Scientist: The target is the molybdopterin synthase sulfur carrier subunit from Gammaproteobacteria.

Target sequence: MTITILFFAQTRERLQCSQLEWPLEQSMDVRSLIETLIAQHPHWKDILHEKLLCAVNQTLVDPLHILNAGDEVAFFPPVTGG

Starting nanobody: QVQLQESGGGLVQPGGSLRLSCAASGFTFGYATMGWFRQAPGKEREFVAASQIIIGETNYADSVKGRFTISTDNAKNTVYLQMNSLNSGDTAVYYCAADTNLDDYYYEPEVYDYWGQGTQVTVSS

Here is the predicted structure of the unmutated complex.
């Protein structure tokens, strides 16, 4: 059982990663997913700890949103606009 | 392959209204910023309006604020520009544009990866 993780904008560029297939061994929230990603990619810590927005299946969610198998999870920085 | 197809341009009297449409395909609409730009003869392409789909935020150039409204039909992957109280300064070719990477600086044409061919809007009495 897996989820698809997408990275956009500066997050994508700084991680040098646009997409991952990630095993979801058990239910977890978005916050826990971020810590799990950092555990496997320690040099991502500063990038993933920045204020990021998260969308699950193209809907904005908060960090406590629970993930399920087959979910698409996107991370990107807040857009400041002009 | 990405396609953007504008429609709805035409000739209108000052004070009139037009609604432009842009049908999009070939990318995930929810992760896009859709923009409208315009170019009058002899001028540089200028920002008109943008909709940041996932966030639900809309932004407008000062010259059109209060007169133009950008909107979307996400089920049809279509963005609209409702143009009211048109004046001669609005005469231009209007372009639909898409940024598929959620970049900042939605008012900059360079941010947009894809562009439509444009639709002419002419305001004359």
């Amino acid at each position: 059982m897996t989820i698809t993780i997408l990275f956009f904008a500066q997050t994508r560029e700084r991680l040098q990663c646009s997409q991952l297939e990630w095993p979801l061994e058990q239910s977890m929230d978005v916050r826990s997913l971020i810590e799990t990603l950092i555990a496997q990619h320690p040099h991502w810590k500063d990038i993933l700890h920045e204020k990021l927005l998260c969308a699950v299946n193209q809907t904005l969610v908060d960090p406590l949103h629970i993930l399920n198998a087959g979910d698409e999870v996107a991370f990107f920085p807040p857009v400041t606009g002009g | 392959q990405v396609q953007l197809q504008e429609s709805g341009g035409g000739l209108v009297q000052p004070g009139g209204s037009l609604r432009l449409s842009c049908a999009a395909s070939g990318f995930t609409f929810g992760y896009a910023t859709m923009g409208w730009f315009r170019q009058a003869p002899g001028k540089e392409r200028e920002f008109v309006a943008a909709s940041q789909i996932i966030i639900g935020e809309t932004n407008y150039a000062d010259s059109v604020k209060g007169r133009f409204t950008i909107s979307t039909d996400n089920a049809k992957n279509t963005v609209y520009l409702q143009m009211n109280s048109l004046n001669s300064g609005d005469t231009a070719v209007y372009y639909c544009a898409a940024d598929t990477n959620l970049d900042d600086y939605y008012y900059e044409p360079e941010v947009y990866d894809y562009w439509g061919q444009g639709t002419q809007v002419t305001v004359s009495s």

Colleague: Every structure and change in binding described here is a prediction, not a measurement.

Scientist: Numbering each chain sequentially, the first trial changes the binder's threonine 28 to serine, leucine 102 to phenylalanine and aspartate 104 to asparagine. What happens?

Colleague: Together they are expected to hurt. In CDR3, Asp104 hydrogen-bonds to the target's Thr80 and Gly81, whereas Asn104 finds no lasting partner. Phe102 trades target Phe8 for Leu53, and Ser28 in CDR1 only grazes target Gln58. Any of these losses could matter. The starting design remains the baseline.

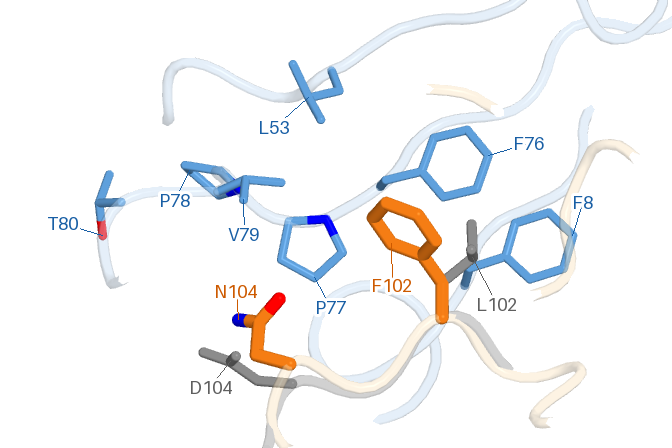
Leucine 102 to phenylalanine and aspartate 104 to asparagine near target Phe76 and Thr80, with old side chains gray, new ones orange and target residues blue. The close-ups each come from a single predicted structure, whose polar contacts are dashed; the text goes by what most predictions agree on, which may be fewer bonds.

Scientist: What about asparagine 101 to aspartate with aspartate 103 to serine?

Colleague: This pair is expected to help, and joins the baseline. Asp101 keeps the hydrogen bonds to the target's Ala9 backbone and turns a hydrogen bond with target Arg12 into a salt bridge. Ser103 removes a negative charge near target Glu13, although Asp101 now lies near that glutamate too. Better charge matching is plausible, but neither substitution can take the credit alone.

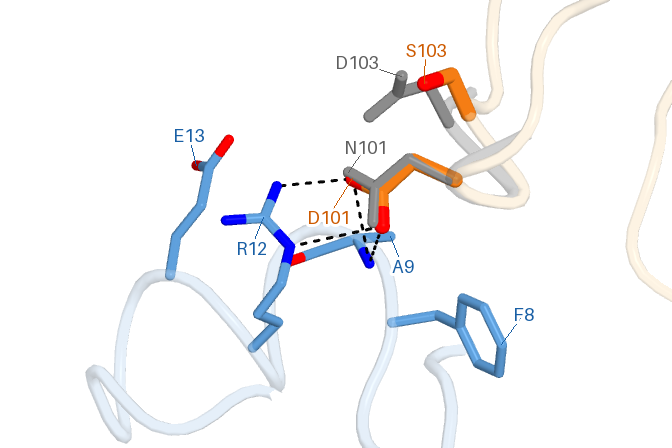
Asparagine 101 to aspartate and aspartate 103 to serine near target Ala9, Arg12 and Glu13.

Scientist: And tyrosine 31 to arginine with leucine 102 to phenylalanine?

Colleague: They are expected to hurt badly. Tyr31 in CDR1 lies against the target's Leu6, Phe8, Gln58 and Ala74 and hydrogen-bonds to its Glu72, while Leu102 touches its Phe8 and Phe76. Both substitutions thus alter packing on the target's strands, but the variant cannot be placed reliably, so its contacts are unknown.

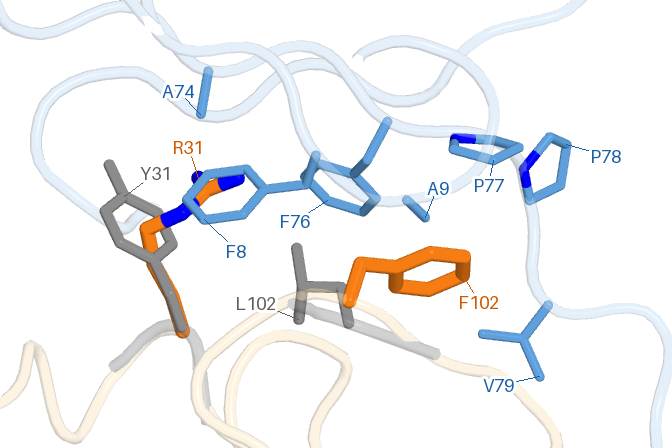
Tyrosine 31 to arginine and leucine 102 to phenylalanine, overlaid on the baseline pose near target Phe8 and Phe76.

Scientist: Suppose tyrosine 31 to arginine and leucine 102 to phenylalanine come with aspartate 104 to glutamine.

Colleague: That is also expected to hurt greatly. Asp104 rests on target Val79 and hydrogen-bonds to its Thr80. What the longer, neutral glutamine does is unclear without a trustworthy pose, but it does not rescue the other two substitutions.

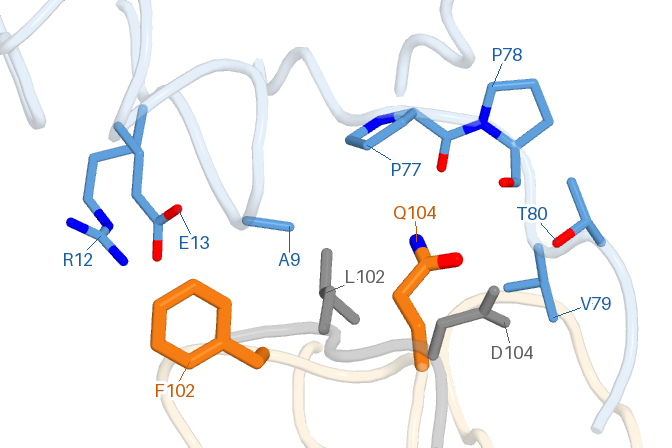
Aspartate 104 to glutamine and leucine 102 to phenylalanine, overlaid on the baseline pose near target Val79 and Thr80.

Scientist: How about threonine 28 to histidine, isoleucine 54 to phenylalanine and aspartate 104 to proline?

Colleague: These are expected to hurt severely, and the binder's placement becomes uncertain. Ile54 in CDR2 fits against the target's Ala55, Gln58 and Phe76, where a ring might be too bulky. Proline also lacks a polar side chain to offer target Thr80. Thr28 has little contact to lose.

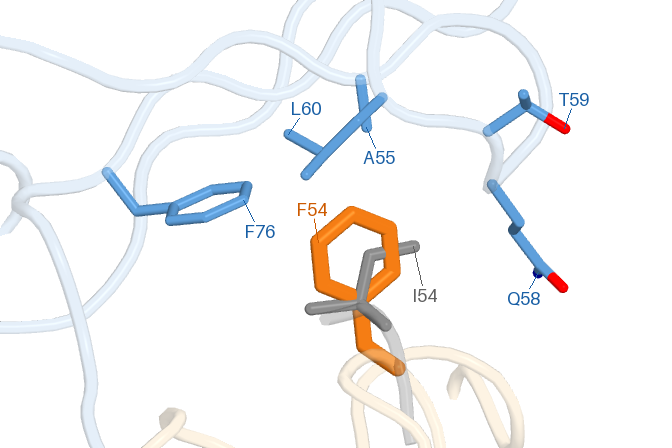
Isoleucine 54 to phenylalanine near target Ala55, Gln58 and Phe76.

Scientist: Next is tyrosine 31 to aspartate, isoleucine 54 to proline and isoleucine 55 to leucine.

Colleague: The combination is expected to hurt a great deal. All three original residues supply nonpolar packing, Ile55 against target Leu60 and Val79. No dependable complex emerges, but aspartate could repel target Glu72, and proline could distort CDR2.

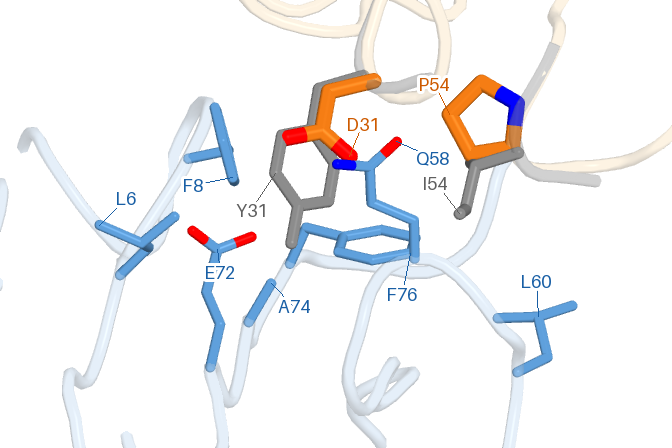
Tyrosine 31 to aspartate and isoleucine 54 to proline, overlaid on the baseline pose near target Glu72 and Phe76.

Scientist: What comes of glycine 56 to asparagine, leucine 102 to phenylalanine and aspartate 104 to glutamine?

Colleague: They are expected to help, and all three are carried forward. Phe102 leaves target Phe8 and spreads across its Leu53, Phe76 and Pro77, a hydrophobic surface suited to a ring. Gln104 retains a hydrogen bond to target Thr80, while Asn56 makes no stable contact. Phe102 also appears in unfavorable trials, so the accompanying substitutions seem to matter.

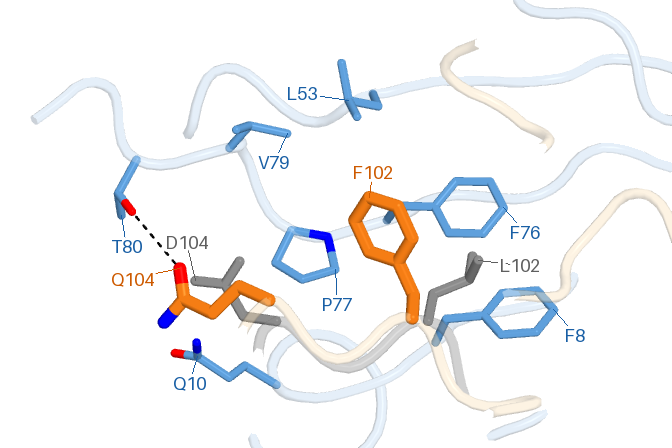
Leucine 102 to phenylalanine and aspartate 104 to glutamine near target Leu53, Phe76, Pro77 and Thr80.

Scientist: Then tyrosine 31 to arginine, threonine 100 to asparagine and aspartate 101 to glutamate?

Colleague: This trial is expected to hurt sharply, leaving no convincing pose. Thr100 only brushes target Phe8, but Tyr31 now extends its packing to target Phe76. Glutamate preserves Asp101's charge, though its extra length might fit poorly between target Ala9 and Arg12. The effects cannot be separated.

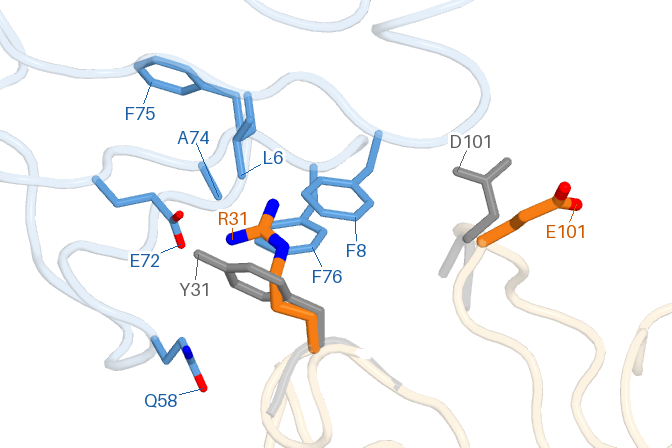
Tyrosine 31 to arginine and aspartate 101 to glutamate, overlaid on the baseline pose near target Phe8 and Glu72.

Scientist: What does glutamine 52 to leucine do alone?

Colleague: It is expected to help, so Leu52 enters the baseline. Neither side chain at this CDR2 position consistently touches the target. The binder's Gln104 gains a hydrogen bond to the backbone of target Thr80, but the contacts do not clearly explain the result.

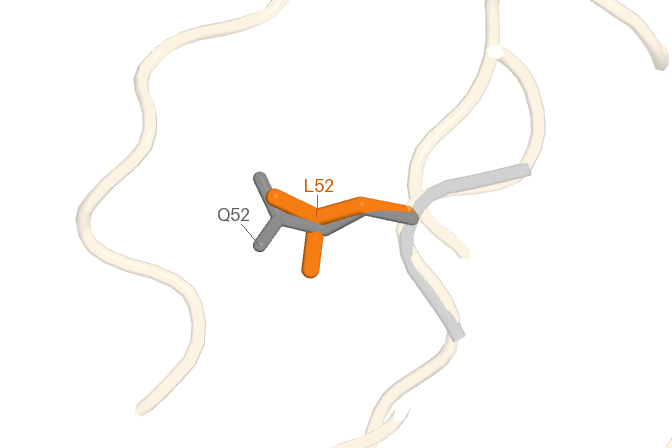
Glutamine 52 to leucine, with no target residue close enough to draw.

Scientist: And phenylalanine 102 to methionine?

Colleague: Methionine is expected to hurt. It keeps target Phe76 and picks up Phe8, but gives up the target's Leu53 and Pro77. The binder's Thr28, Tyr31 and Ile54 also lose some packing. Despite gains elsewhere, a flexible chain may support this interface less well than a rigid ring.

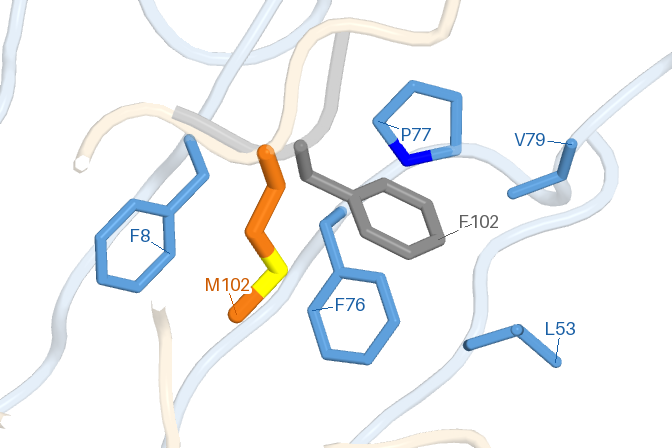
Phenylalanine 102 to methionine near target Phe8, Leu53, Phe76 and Pro77.

Scientist: Consider tyrosine 31 to alanine, tyrosine 105 to glutamine and tyrosine 107 to glutamate.

Colleague: Those are expected to hurt heavily, with the docking unresolved. Alanine cannot cover Tyr31's patch or hydrogen-bond to target Glu72. Tyr105 and Tyr107 have no persistent target contact in the baseline, though they might help shape CDR3.

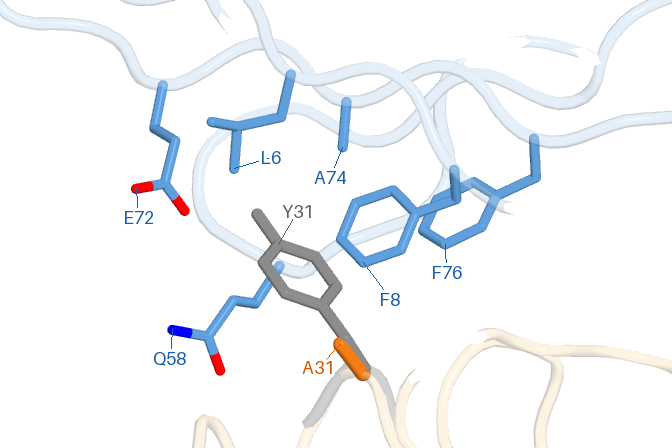
Tyrosine 31 to alanine, overlaid on the baseline pose near target Leu6, Phe8 and Glu72.

Scientist: What about tyrosine 31 to leucine, aspartate 101 to glycine and glutamine 104 to aspartate?

Colleague: This set is expected to hurt greatly too. Leucine lacks the hydroxyl that meets target Glu72, glycine cannot pair with target Arg12, and aspartate may not reach the backbone of target Pro78 as Gln104 does. Without a reliable structure, these remain inferences.

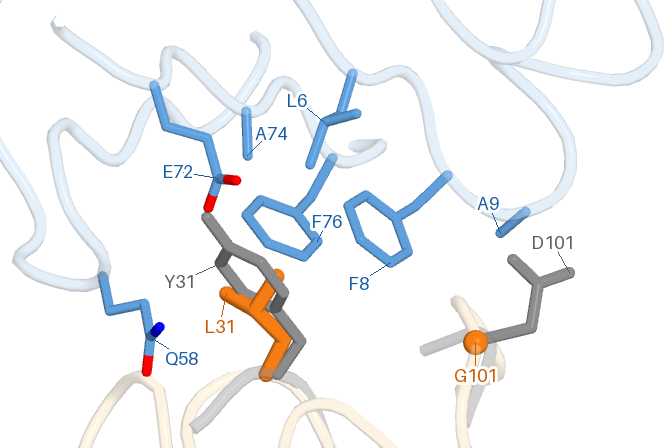
Tyrosine 31 to leucine and aspartate 101 to glycine, overlaid on the baseline pose near target Ala9 and Glu72.

Scientist: And tyrosine 31 to arginine by itself?

Colleague: Even alone, it is expected to hurt badly, and the binder has no well-defined placement. With these neighbors, arginine apparently cannot make up for the ring's packing on the target's Leu6, Phe8, Ala74 and Phe76, despite the acidic Glu72 nearby.

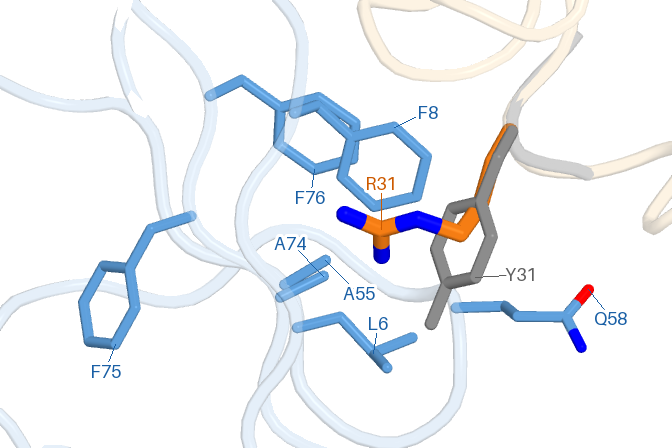
Tyrosine 31 to arginine, overlaid on the baseline pose near target Leu6, Phe8 and Ala74.

Scientist: How do glycine 30 to leucine, tyrosine 31 to threonine and aspartate 101 to tryptophan fare?

Colleague: They are expected to hurt severely. Gly30 merely skims target Gln58, but the other substitutions remove Tyr31's ring and the charge that pairs with target Arg12. Those losses are likely causes, although the new complex is too uncertain to interpret.

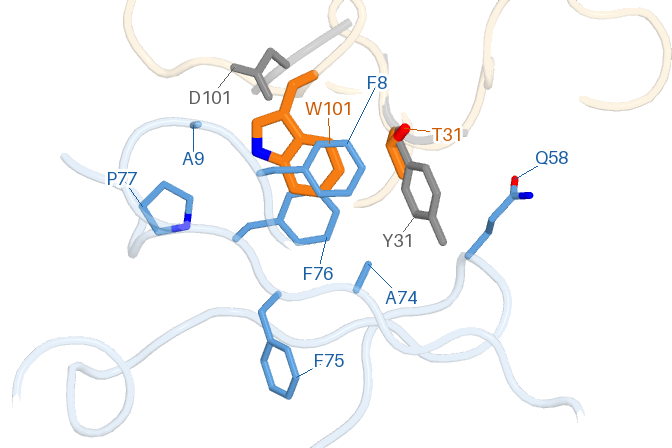
Tyrosine 31 to threonine and aspartate 101 to tryptophan, overlaid on the baseline pose near target Phe8, Ala9 and Phe76.

Scientist: What about glycine 30 to arginine, tyrosine 31 to arginine and isoleucine 53 to histidine?

Colleague: This combination is expected to help, and becomes the baseline. The pose shifts, and both arginines form salt bridges with target Glu72. Arg31 also touches the target's Leu6 and hydrogen-bonds to its Gln19. The backbones of Arg30 and His53 hydrogen-bond to target Gln58, whereas Ile53 has no regular contact.

Meanwhile, Ile54 moves off the target's Ala55 and Gln58 onto its Phe8, and Ile55 reaches its Phe76. CDR2 thus covers part of tyrosine's former patch, which may explain why Arg31 is tolerated in this company.

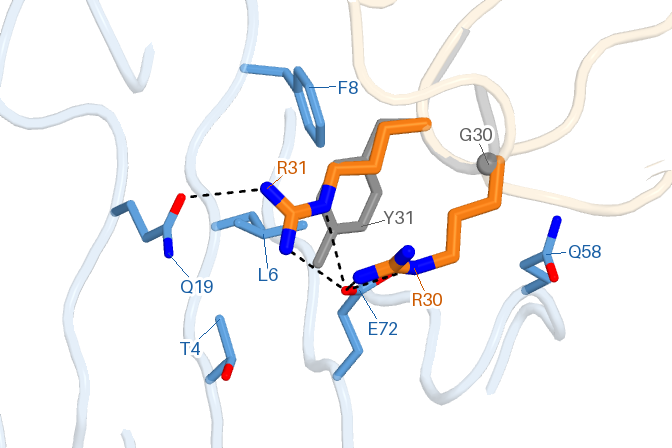
Tyrosine 31 to arginine and glycine 30 to arginine near target Gln19, Gln58 and Glu72, with the old binder overlaid on the new pose.

Scientist: From there, glutamine 104 to histidine?

Colleague: It is expected to hurt considerably. Histidine keeps the contact with target Val79 and the hydrogen bond to its Pro77 backbone, but loses its Phe76. The binder's Tyr105 and Asp101 also lose packing, while its Tyr107 gains contact with target Gly82. The stiffer ring may unsettle CDR3, though these changes only partly explain so large an effect.

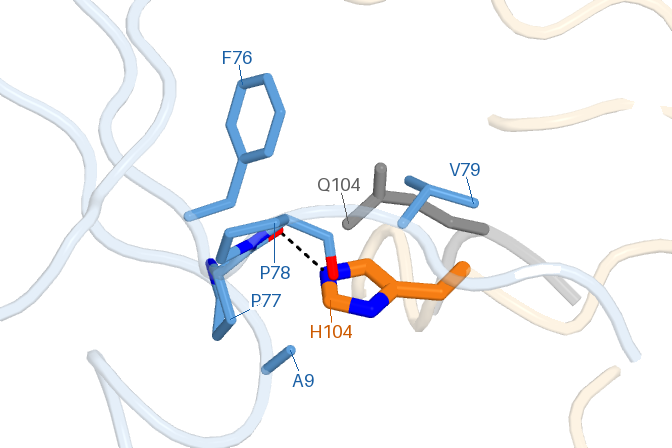
Glutamine 104 to histidine near target Phe76, Pro77 and Val79.

Scientist: And arginine 30 to valine?

Colleague: Valine is expected to hurt a great deal. The backbone hydrogen bond to target Gln58 survives, but the salt bridge to target Glu72 disappears. That suggests Arg30's long, charged side chain matters in its own right.

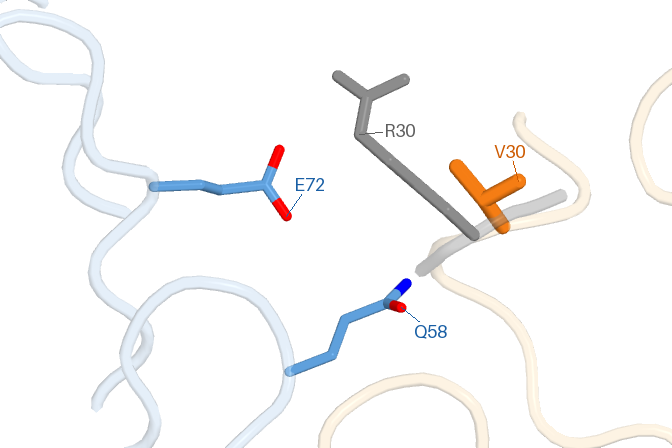
Arginine 30 to valine near target Gln58 and Glu72.

Scientist: What does aspartate 101 to phenylalanine do?

Colleague: That substitution is expected to hurt sharply. The ring still leans on target Arg12, but the salt bridge and the hydrogen bonds to target Ala9 are gone. Packing alone seems a poor replacement at this polar site.

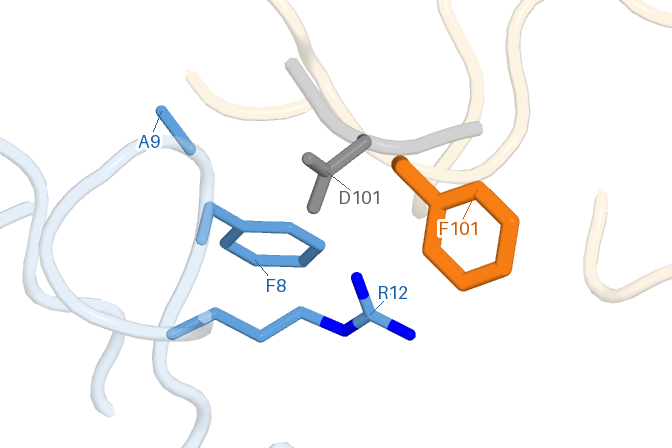
Aspartate 101 to phenylalanine near target Phe8, Ala9 and Arg12.

Scientist: And aspartate 101 to glycine?

Colleague: Glycine is also expected to hurt badly, and yields no credible pose. It removes the carboxylate facing target Arg12 and may loosen the loop. With both large and tiny replacements disfavored, the lost polar chemistry is the likelier shared cause.

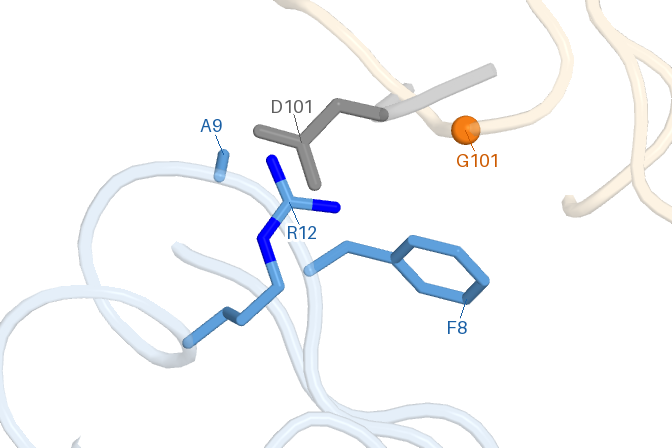
Aspartate 101 to glycine near target Phe8, Ala9 and Arg12.

Scientist: Which design is best overall?

Colleague: The one that has acquired Arg30, Arg31, Leu52, His53, Asn56, Asp101, Phe102, Ser103 and Gln104. It is predicted to bind far better than the start, with a confidently modelled interface.

Its sequence: QVQLQESGGGLVQPGGSLRLSCAASGFTFRRATMGWFRQAPGKEREFVAASLHIINETNYADSVKGRFTISTDNAKNTVYLQMNSLNSGDTAVYYCAADTDFSQYYYEPEVYDYWGQGTQVTVSS

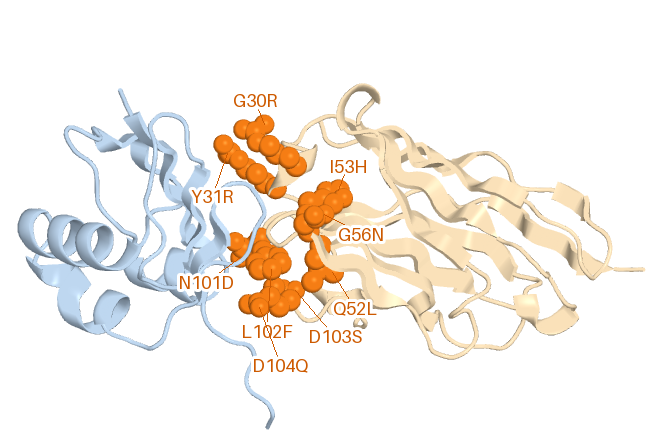
The final complex, with the target pale blue, the binder pale orange and the changed side chains as orange spheres.

Scientist: So what does this target want from a binder?

Colleague: The predictions favor hydrophobic cover for the target's Phe8 and Phe76, supplied by the binder's Ile54, Ile55 and Phe102, flanked by complementary charges. Binder Asp101 pairs with the target's Arg12 and holds its Ala9 backbone, while binder Arg30 and Arg31 meet target Glu72. Along the target's loop from Pro77 to Thr80, the binder's Gln104 and Tyr105 combine packing with hydrogen bonds. Leucine is favored over glutamine at binder position 52, for unclear reasons.

In the binder, the predictions argue against removing the charge at 30 or 101, or placing methionine at 102 or histidine at 104. They also favor keeping Tyr31 unless its neighbors change too: its only favorable replacement is arginine together with Arg30 and His53, in a shifted pose that keeps the hydrophobic patch covered.